# Side-chain replacements in a minibinder against an Aromatoleum RidA protein

The target is a RidA family protein from Aromatoleum.

Target sequence: MSEITRIGGNHRMSNVVRFQNVLYLAGQVPDKADAPFADQTREVLGKVENVLNANGSRKENILSAQIFITDMRHFQTMNEVWDQWVPDGHAPARATVEARLASPGKLIEVCVIAAVAD

Starting binder sequence: GKSLYSAFLLIEELPNGYFRATFTYVDEGFDETVRSTRQYSPEEAEEYLEWFEELQREIEEKRRKREEQ

Backbone model:
Amino acid sequence: MSEITRIGGNHRMSNVVRFQNVLYLAGQVPDKADAPFADQTREVLGKVENVLNANGSRKENILSAQIFITDMRHFQTMNEVWDQWVPDGHAPARATVEARLASPGKLIEVCVIAAVAD
Amino acid sequence: GKSLYSAFLLIEELPNGYFRATFTYVDEGFDETVRSTRQYSPEEAEEYLEWFEELQREIEEKRRKREEQ
């Protein structure tokens, strides 16, 4: 049986699950719910990158990114921030959906699956 | 991404009088669709249409500026 490693979180969820060479991140949301959308996006992408770096990966190794925004009218701003962040030639699979999020004032959530860079 | 792009908004009226919205962004021939998981009141749908009209004006202005170069 392949080993599953669970890192962080609490009794209800893990922040990261590793199976083989793949990392499954919990959805990342901003801590600063009153910040403008662009700043929330920068914060979330920074959190994703920090989690990847702490787990033997990096943003170039992202396989997929599922993005949730609370208002589709944020899409262009999201892309402006995203395009500055994504390394050339390493754009992951990506999908964006408009949905309400669990916390008021949090405008974006990003769910990442990435490869470990062994 | 500084390429020119196109955008499309589909607003569909539902039997209950509410609306569904789908936004499609096309850049370099690749479509990305943003779907909503909720329905919109008539007032919200009007707000989205006004937003989309403004977006179309912005896209057209960027296209004109590229042609002037």
């Amino acid at each position: 049986m392949s080993e599953i490693t669970r890192i962080g979180g609490n009794h209800r969820m893990s922040n990261v699950v590793r199976f083989q060479n793949v990392l499954y991140l919990a959805g990342q949301v901003p801590d600063k719910a009153d910040a403008p959308f662009a700043d929330q996006t920068r914060e979330v992408l920074g959190k994703v990158e920090n989690v990847l770096n702490a787990n033997g990966s990096r943003k170039e190794n992202i396989l997929s990114a599922q993005i949730f925004i609370t208002d589709m009218r944020h899409f262009q701003t999201m892309n402006e921030v995203w395009d500055q962040w994504v390394p050339d030639g390493h754009a992951p699979a990506r999908a964006t959906v408009e949905a309400r999020l669990a916390s008021p004032g949090k405008l974006i959530e990003v769910c990442v699956i990435a490869a470990v860079a062994d | 991404g500084k390429s020119l792009y196109s955008a499309f908004l589909l607003i569909e009226e539902l039997p209950n009088g509410y609306f569904r919205a789908t936004f499609t962004y096309v850049d370099e021939g690749f479509d990305e669709t943003v779907r909503s998981t909720r329905q919109y009141s008539p007032e919200e749908a009007e707000e989205y249409l006004e937003w989309f009209e403004e977006l179309q004006r912005e896209i057209e202005e960027k296209r004109r500026k590229r042609e002037e170069q």

All structures and binding effects described here were computed, and none was tested experimentally.

1. Ser36→Lys in the binder was expected to lower affinity for the target. The loop serine had hydrogen-bonded to target Glu98. Lysine lay against Glu98 and neighboring Met72 but formed neither that bond nor a salt bridge, so a short donor probably fitted better. The starting sequence remained the working design.

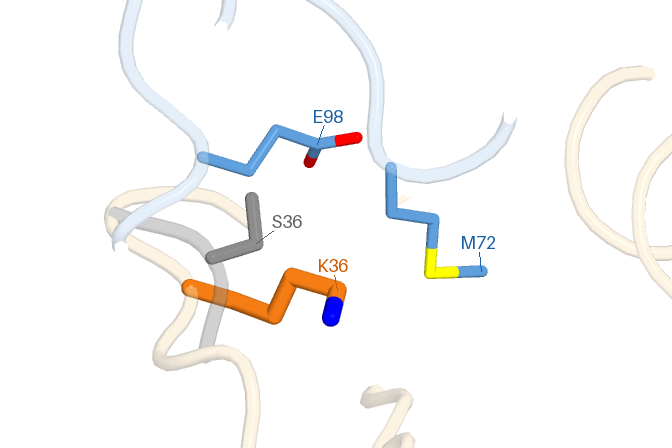
Ser36→Lys beside target Met72 and Glu98, with the old side chain gray, the new one orange and target residues blue. Each close-up shows one of several predicted models, with close polar atoms joined by dashes; only those that persist from model to model count as bonds in the text.

2. Scoring Glu32→Leu/Tyr40→Glu suggested far poorer binding, and the mutant could not be placed reliably on the target. Binder Glu32 had formed a salt bridge with target Arg94 and a hydrogen bond to Thr96, while binder Tyr40 had hydrogen-bonded to target Glu98. Either replacement could have been responsible, and neither was kept.

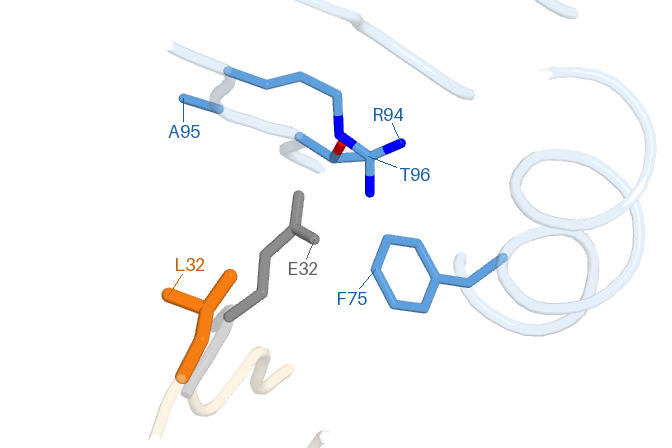
Glu32→Leu with target Phe75, Arg94, Ala95 and Thr96.

3. With Thr37→Asn/Tyr48→Glu, the binder was predicted to bind about as before. Asn37 kept the backbone pairing with target Glu98 but lost threonine's additional hydrogen bond. On the binder's helix, Glu48 traded tyrosine's hydrogen bonds to target Asp71 and Glu98 for a salt bridge with Arg73. Repulsion from those two acids may have offset that attraction. The working design stayed unchanged.

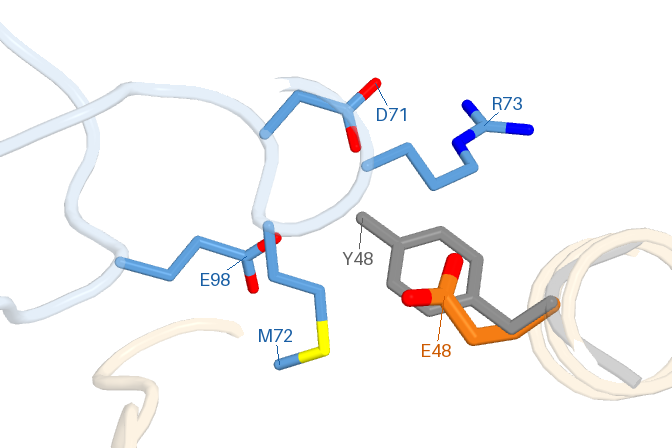
Tyr48→Glu among target Asp71, Met72, Arg73 and Glu98.

4. Arg35→Pro was expected to raise affinity. Proline, in the binder's third strand, preserved the backbone hydrogen bond with target Glu98 and added packing against Val97, while binder Tyr5 gained a hydrogen bond to target Gln76. Proline cannot donate a backbone hydrogen bond, but its carbonyl can still accept one, and its ring may have steadied the strand. This mutant became the working design.

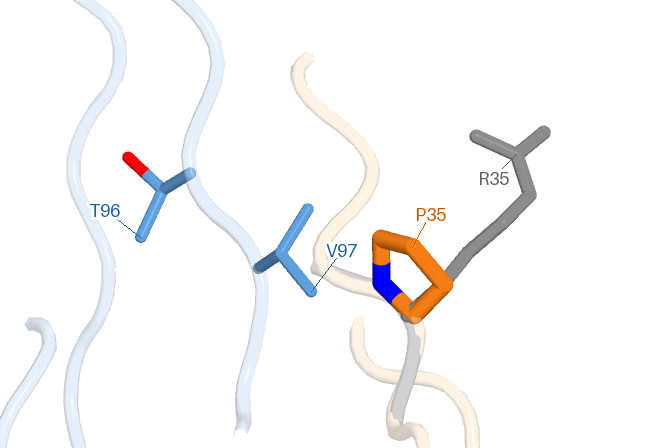
Arg35→Pro beside target Thr96 and Val97.

5. Scoring Thr22→Trp/Pro35→Tyr suggested essentially unchanged binding. Binder Thr22 had only grazed target Met72, and tryptophan found no lasting contact. Tyr35 retained the backbone bond to target Glu98 but lost the packing on Val97. That packing was therefore perhaps dispensable, unless the tryptophan compensated indirectly. The pair was not carried forward.

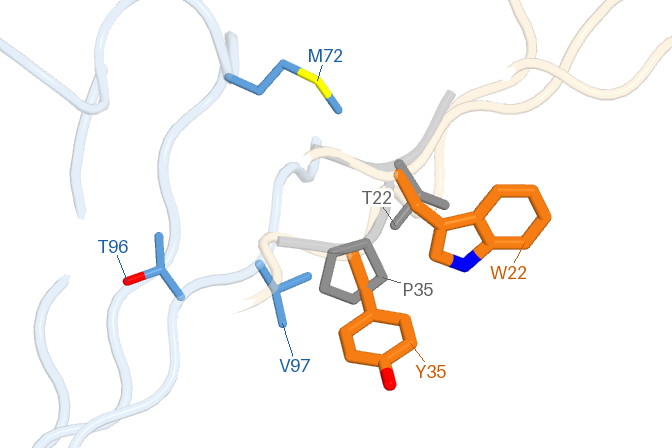
Pro35→Tyr and Thr22→Trp with target Met72, Thr96 and Val97.

6. Once Tyr48→Leu was introduced, the modeled binder held the target more tightly. Leucine kept the packing against target Met72 and Arg73 while giving up the hydrogen bonds to Asp71 and Glu98. Methionine and the hydrocarbon stem of arginine plausibly suited a compact nonpolar partner, and tyrosine's bonds may not have repaid the cost of removing water from polar groups. Leu48 joined the working design.

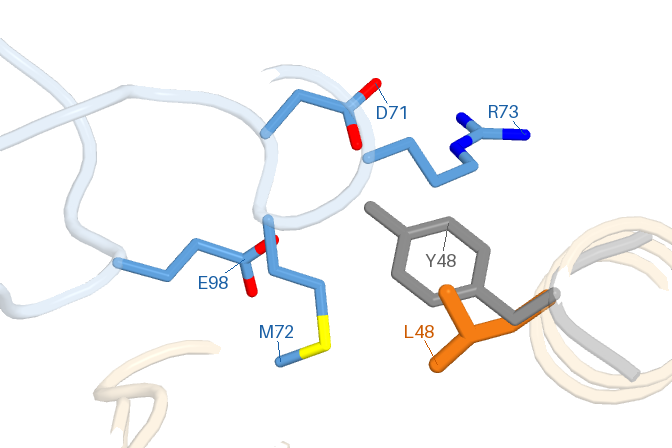
Tyr48→Leu among target Asp71, Met72, Arg73 and Glu98.

7. Tyr25→Phe/Leu48→Tyr was expected to lower affinity and was set aside. Phe25, in the binder's second strand, rested on target Phe75 as tyrosine had, and Tyr48 restored the hydrogen bonds to target Asp71 and Glu98. The result agreed with a preference for Leu48, although the missing hydroxyl at binder position 25 could also have contributed.

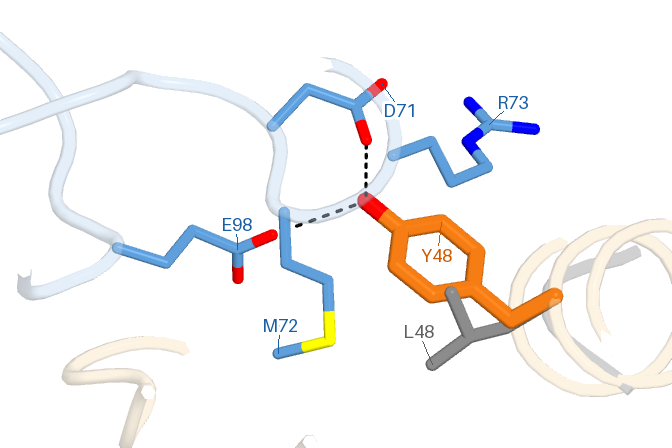
Leu48→Tyr with target Asp71, Met72, Arg73 and Glu98.

8. Scoring Val34→Ser/Glu47→Lys suggested poorer binding. From the binder's third strand, valine had touched target Phe75, Thr96 and Val97. Serine hydrogen-bonded to the Thr96 backbone but no longer reached the other two, while binder position 47 hardly met target Arg73 with either charge. Lost hydrophobic packing was the likelier cause, though it was not isolated. Both replacements were dropped.

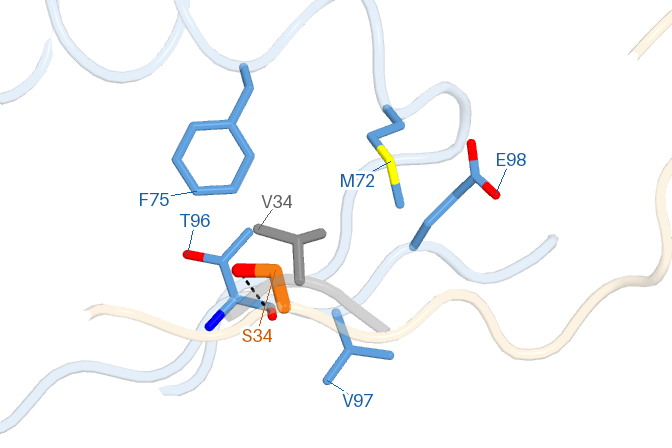
Val34→Ser facing target Phe75, Thr96 and Val97.

9. With Glu32→Leu alone, the binder was predicted to bind far more loosely. Leucine still lay against target Phe75 but could make neither the salt bridge to Arg94 nor the hydrogen bond to Thr96. The carboxylate thus appeared to anchor this part of the binder's strand, and its loss could account for much of the decline in mutant 2. Glu32 stayed.

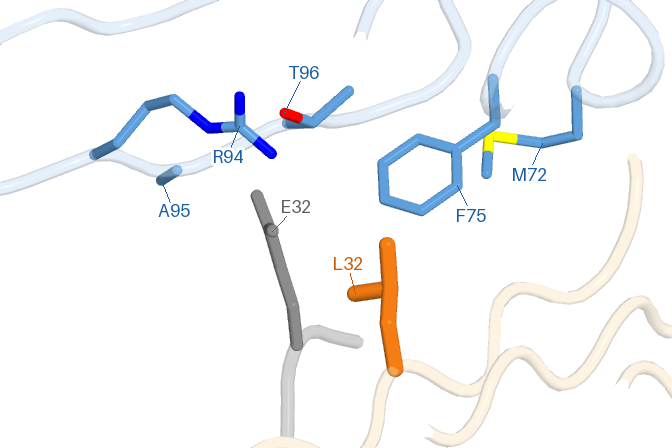
Glu32→Leu beside target Phe75, Arg94 and Thr96.

10. Tyr40→His was expected to leave affinity about intact. Histidine took over the hydrogen bond from this binder loop position to target Glu98, suggesting that either polar ring could serve. Nearby, binder Arg38 gained a salt bridge to Glu98 but also approached the like-charged target Arg100. The working design kept Tyr40.

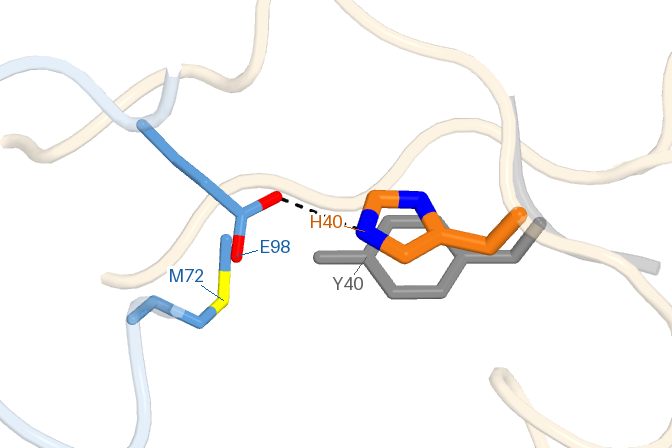
Tyr40→His near target Met72 and Glu98.

11. Scoring Tyr40→Ala suggested poorer binding, and the replacement was discarded. Alanine lost the hydrogen bond to target Glu98 and made no steady contact, and a new salt bridge from binder Arg38 to Glu98 did not make up the difference. Together with the histidine result, this pointed to a need for a donor long enough to reach the acid.

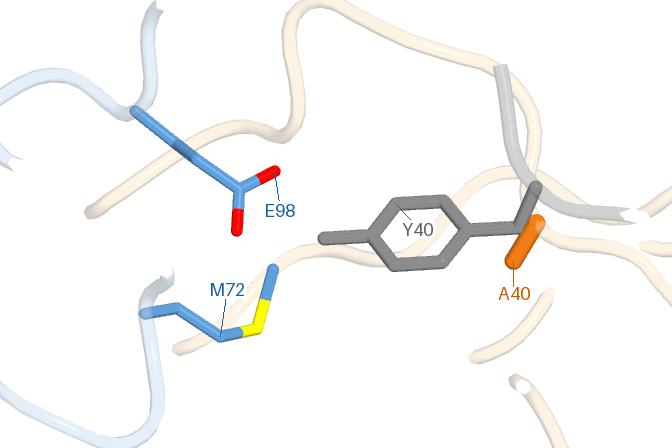
Tyr40→Ala near target Met72 and Glu98.

12. Once Phe23→Tyr/Pro35→Phe was introduced, predicted binding became much looser. Binder Tyr23 still contacted target Met72 and Phe75, but brought a hydroxyl to that nonpolar patch. Phe35 kept the backbone bond to target Glu98 and lost the Val97 packing. Since Tyr35 had lost the same contact in mutant 5 with little effect, the contacts did not explain so large a drop. Neither change was retained.

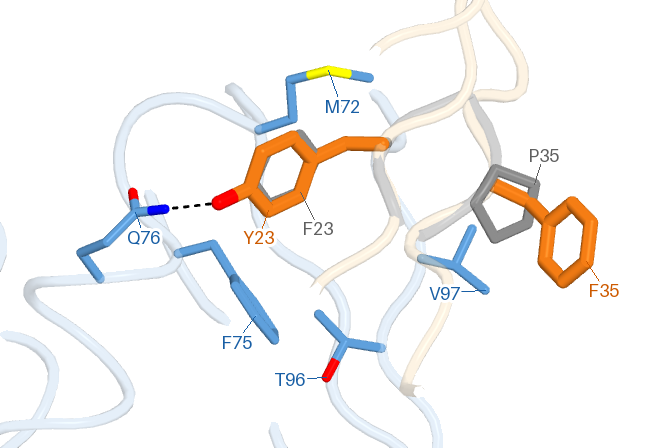
Phe23→Tyr and Pro35→Phe with target Met72, Phe75 and Val97.

13. Ala21→Ile/Thr37→Leu was expected to raise affinity. Leu37 gave up threonine's additional hydrogen bond, kept the backbone pairing with target Glu98 and settled against Val97 and Ala99. Ile21, like alanine, only brushed target Met72, although binder Trp51 now packed on that residue. Added hydrophobic contact was a plausible cause, but the credit could not be divided. Both replacements entered the working design.

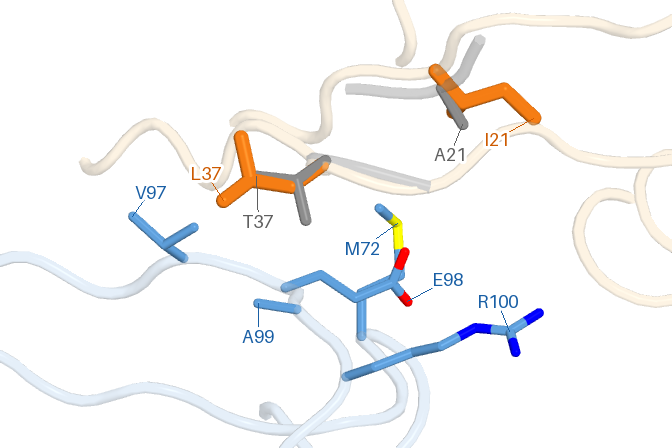
Thr37→Leu and Ala21→Ile with target Met72, Val97, Glu98 and Ala99.

14. Scoring Arg20→Thr/Pro42→Glu suggested poorer binding. Neither binder position steadily touched the target before or after, so direct contacts offered no explanation. Binder Trp51 lost its packing on target Met72, and binder Arg38 came close to target Arg100, possibly reflecting a shift in the fold. The pair was left out.

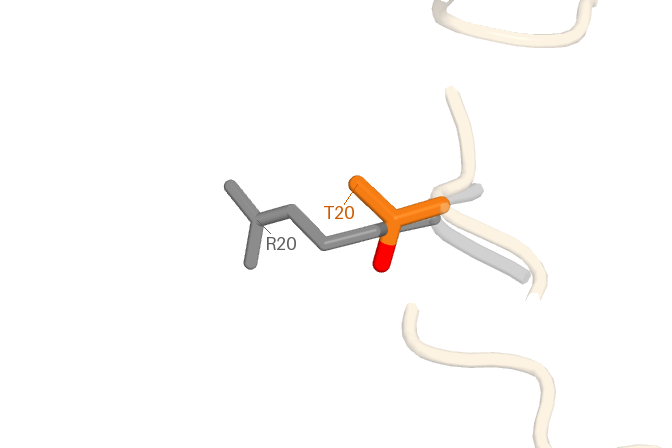
Arg20→Thr, with no target residue close enough to be drawn.

15. With Leu48→Arg, the binder was predicted to hold the target more loosely. Arginine formed a salt bridge with target Asp71, but it also placed a positive charge beside Arg73 and lost leucine's contact with Met72. Repulsion and reduced packing probably outweighed the new ion pair, and Leu48 was kept.

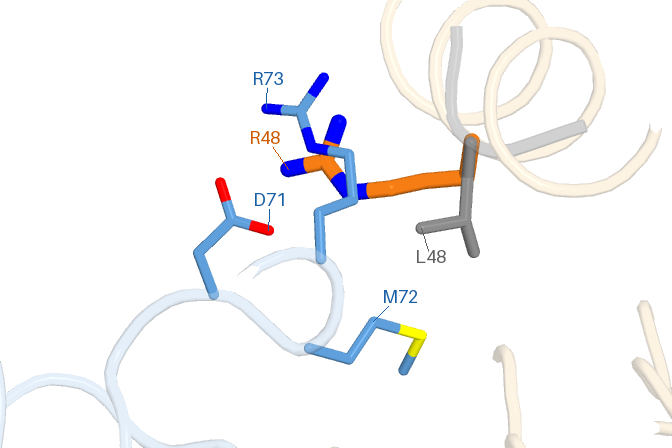
Leu48→Arg among target Asp71, Met72 and Arg73.

16. Leu48→Arg/Ile59→Leu was expected to lower affinity. Binder Arg48 again paired with target Asp71, crowded the like charge of Arg73 and missed Met72. Position 59, farther along the binder's helix, had no lasting target contact with either side chain and evidently did not rescue the arginine. The working design stood.

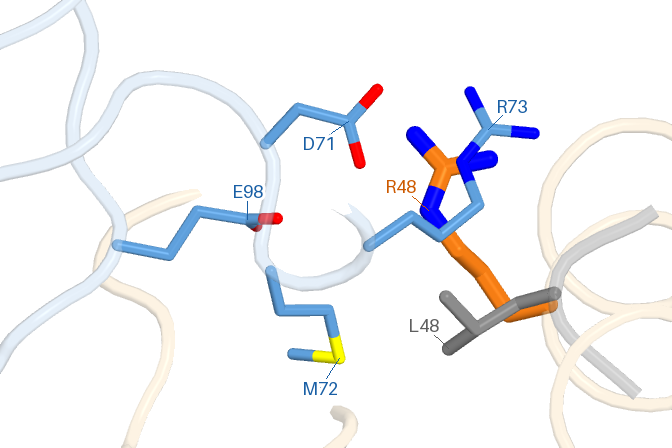
Leu48→Arg with target Asp71, Met72, Arg73 and Glu98.

17. Scoring Phe23→Tyr alone suggested poorer binding. The ring still met target Met72 and Phe75, but binder Trp51 lost its contact with Met72, and binder Leu55 its contact with target Gln76. The hydroxyl may have disturbed the surrounding packing, which could also explain part of the decline in mutant 12. Phe23 was retained.

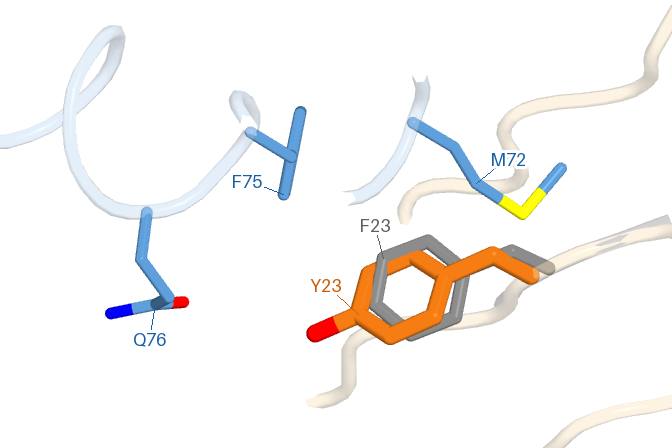
Phe23→Tyr beside target Met72, Phe75 and Gln76.

18. Once Glu68→Ala was introduced, the modeled binder bound about as before. Neither side chain at this position near the end of the binder's helix made steady contact with the target, consistent with the lack of effect. The replacement was not adopted.

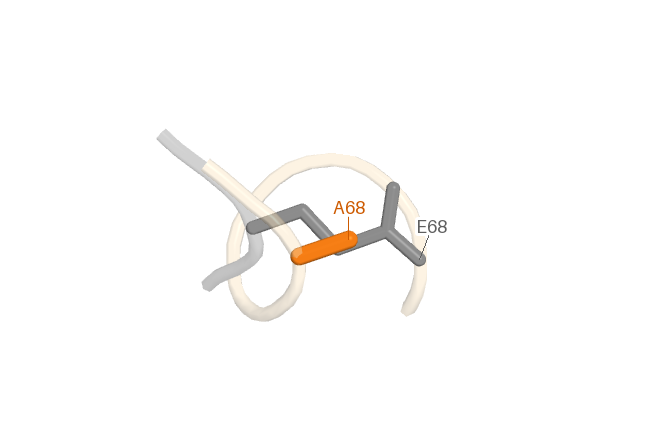
Glu68→Ala, with no target residue near enough to be shown.

The best design overall was mutant 13, carrying Ala21→Ile/Arg35→Pro/Thr37→Leu/Tyr48→Leu. Its interface was modeled with confidence, and it was predicted to bind far better than the starting binder.

Final binder sequence: GKSLYSAFLLIEELPNGYFRITFTYVDEGFDETVPSLRQYSPEEAEELLEWFEELQREIEEKRRKREEQ

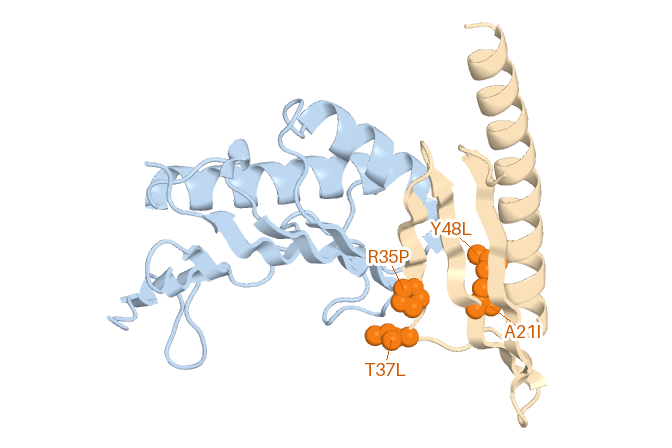
The final complex, with the target pale blue, the binder pale orange and side chains that differ from the start as orange spheres.

The predictions favored a binder that combined hydrophobic packing with a few well-placed polar groups. Against the target's helix, binder Phe23, Tyr25 and Val34 covered Phe75, while Phe23, Leu48 and Trp51 covered Met72. Leu48 and Trp51 also met target Arg73, and Trp51 and Leu55 met Gln76. Along the target's strand, binder positions 35 and 37 paired with the Glu98 backbone, with proline and leucine there packing on Val97. The favored polar groups were an acid at binder position 32 for target Arg94 and Thr96, and two donors for target Glu98: serine at binder position 36 and tyrosine or histidine at 40.

Above all, the predictions argued against removing the acid at binder position 32. They also disfavored lysine at 36, alanine at 40, tyrosine at 23, arginine or tyrosine in place of Leu48 and, less certainly, serine at 34. Where this target offered nonpolar surface, preserving the packing was generally favored over adding a hydrogen bond or salt bridge.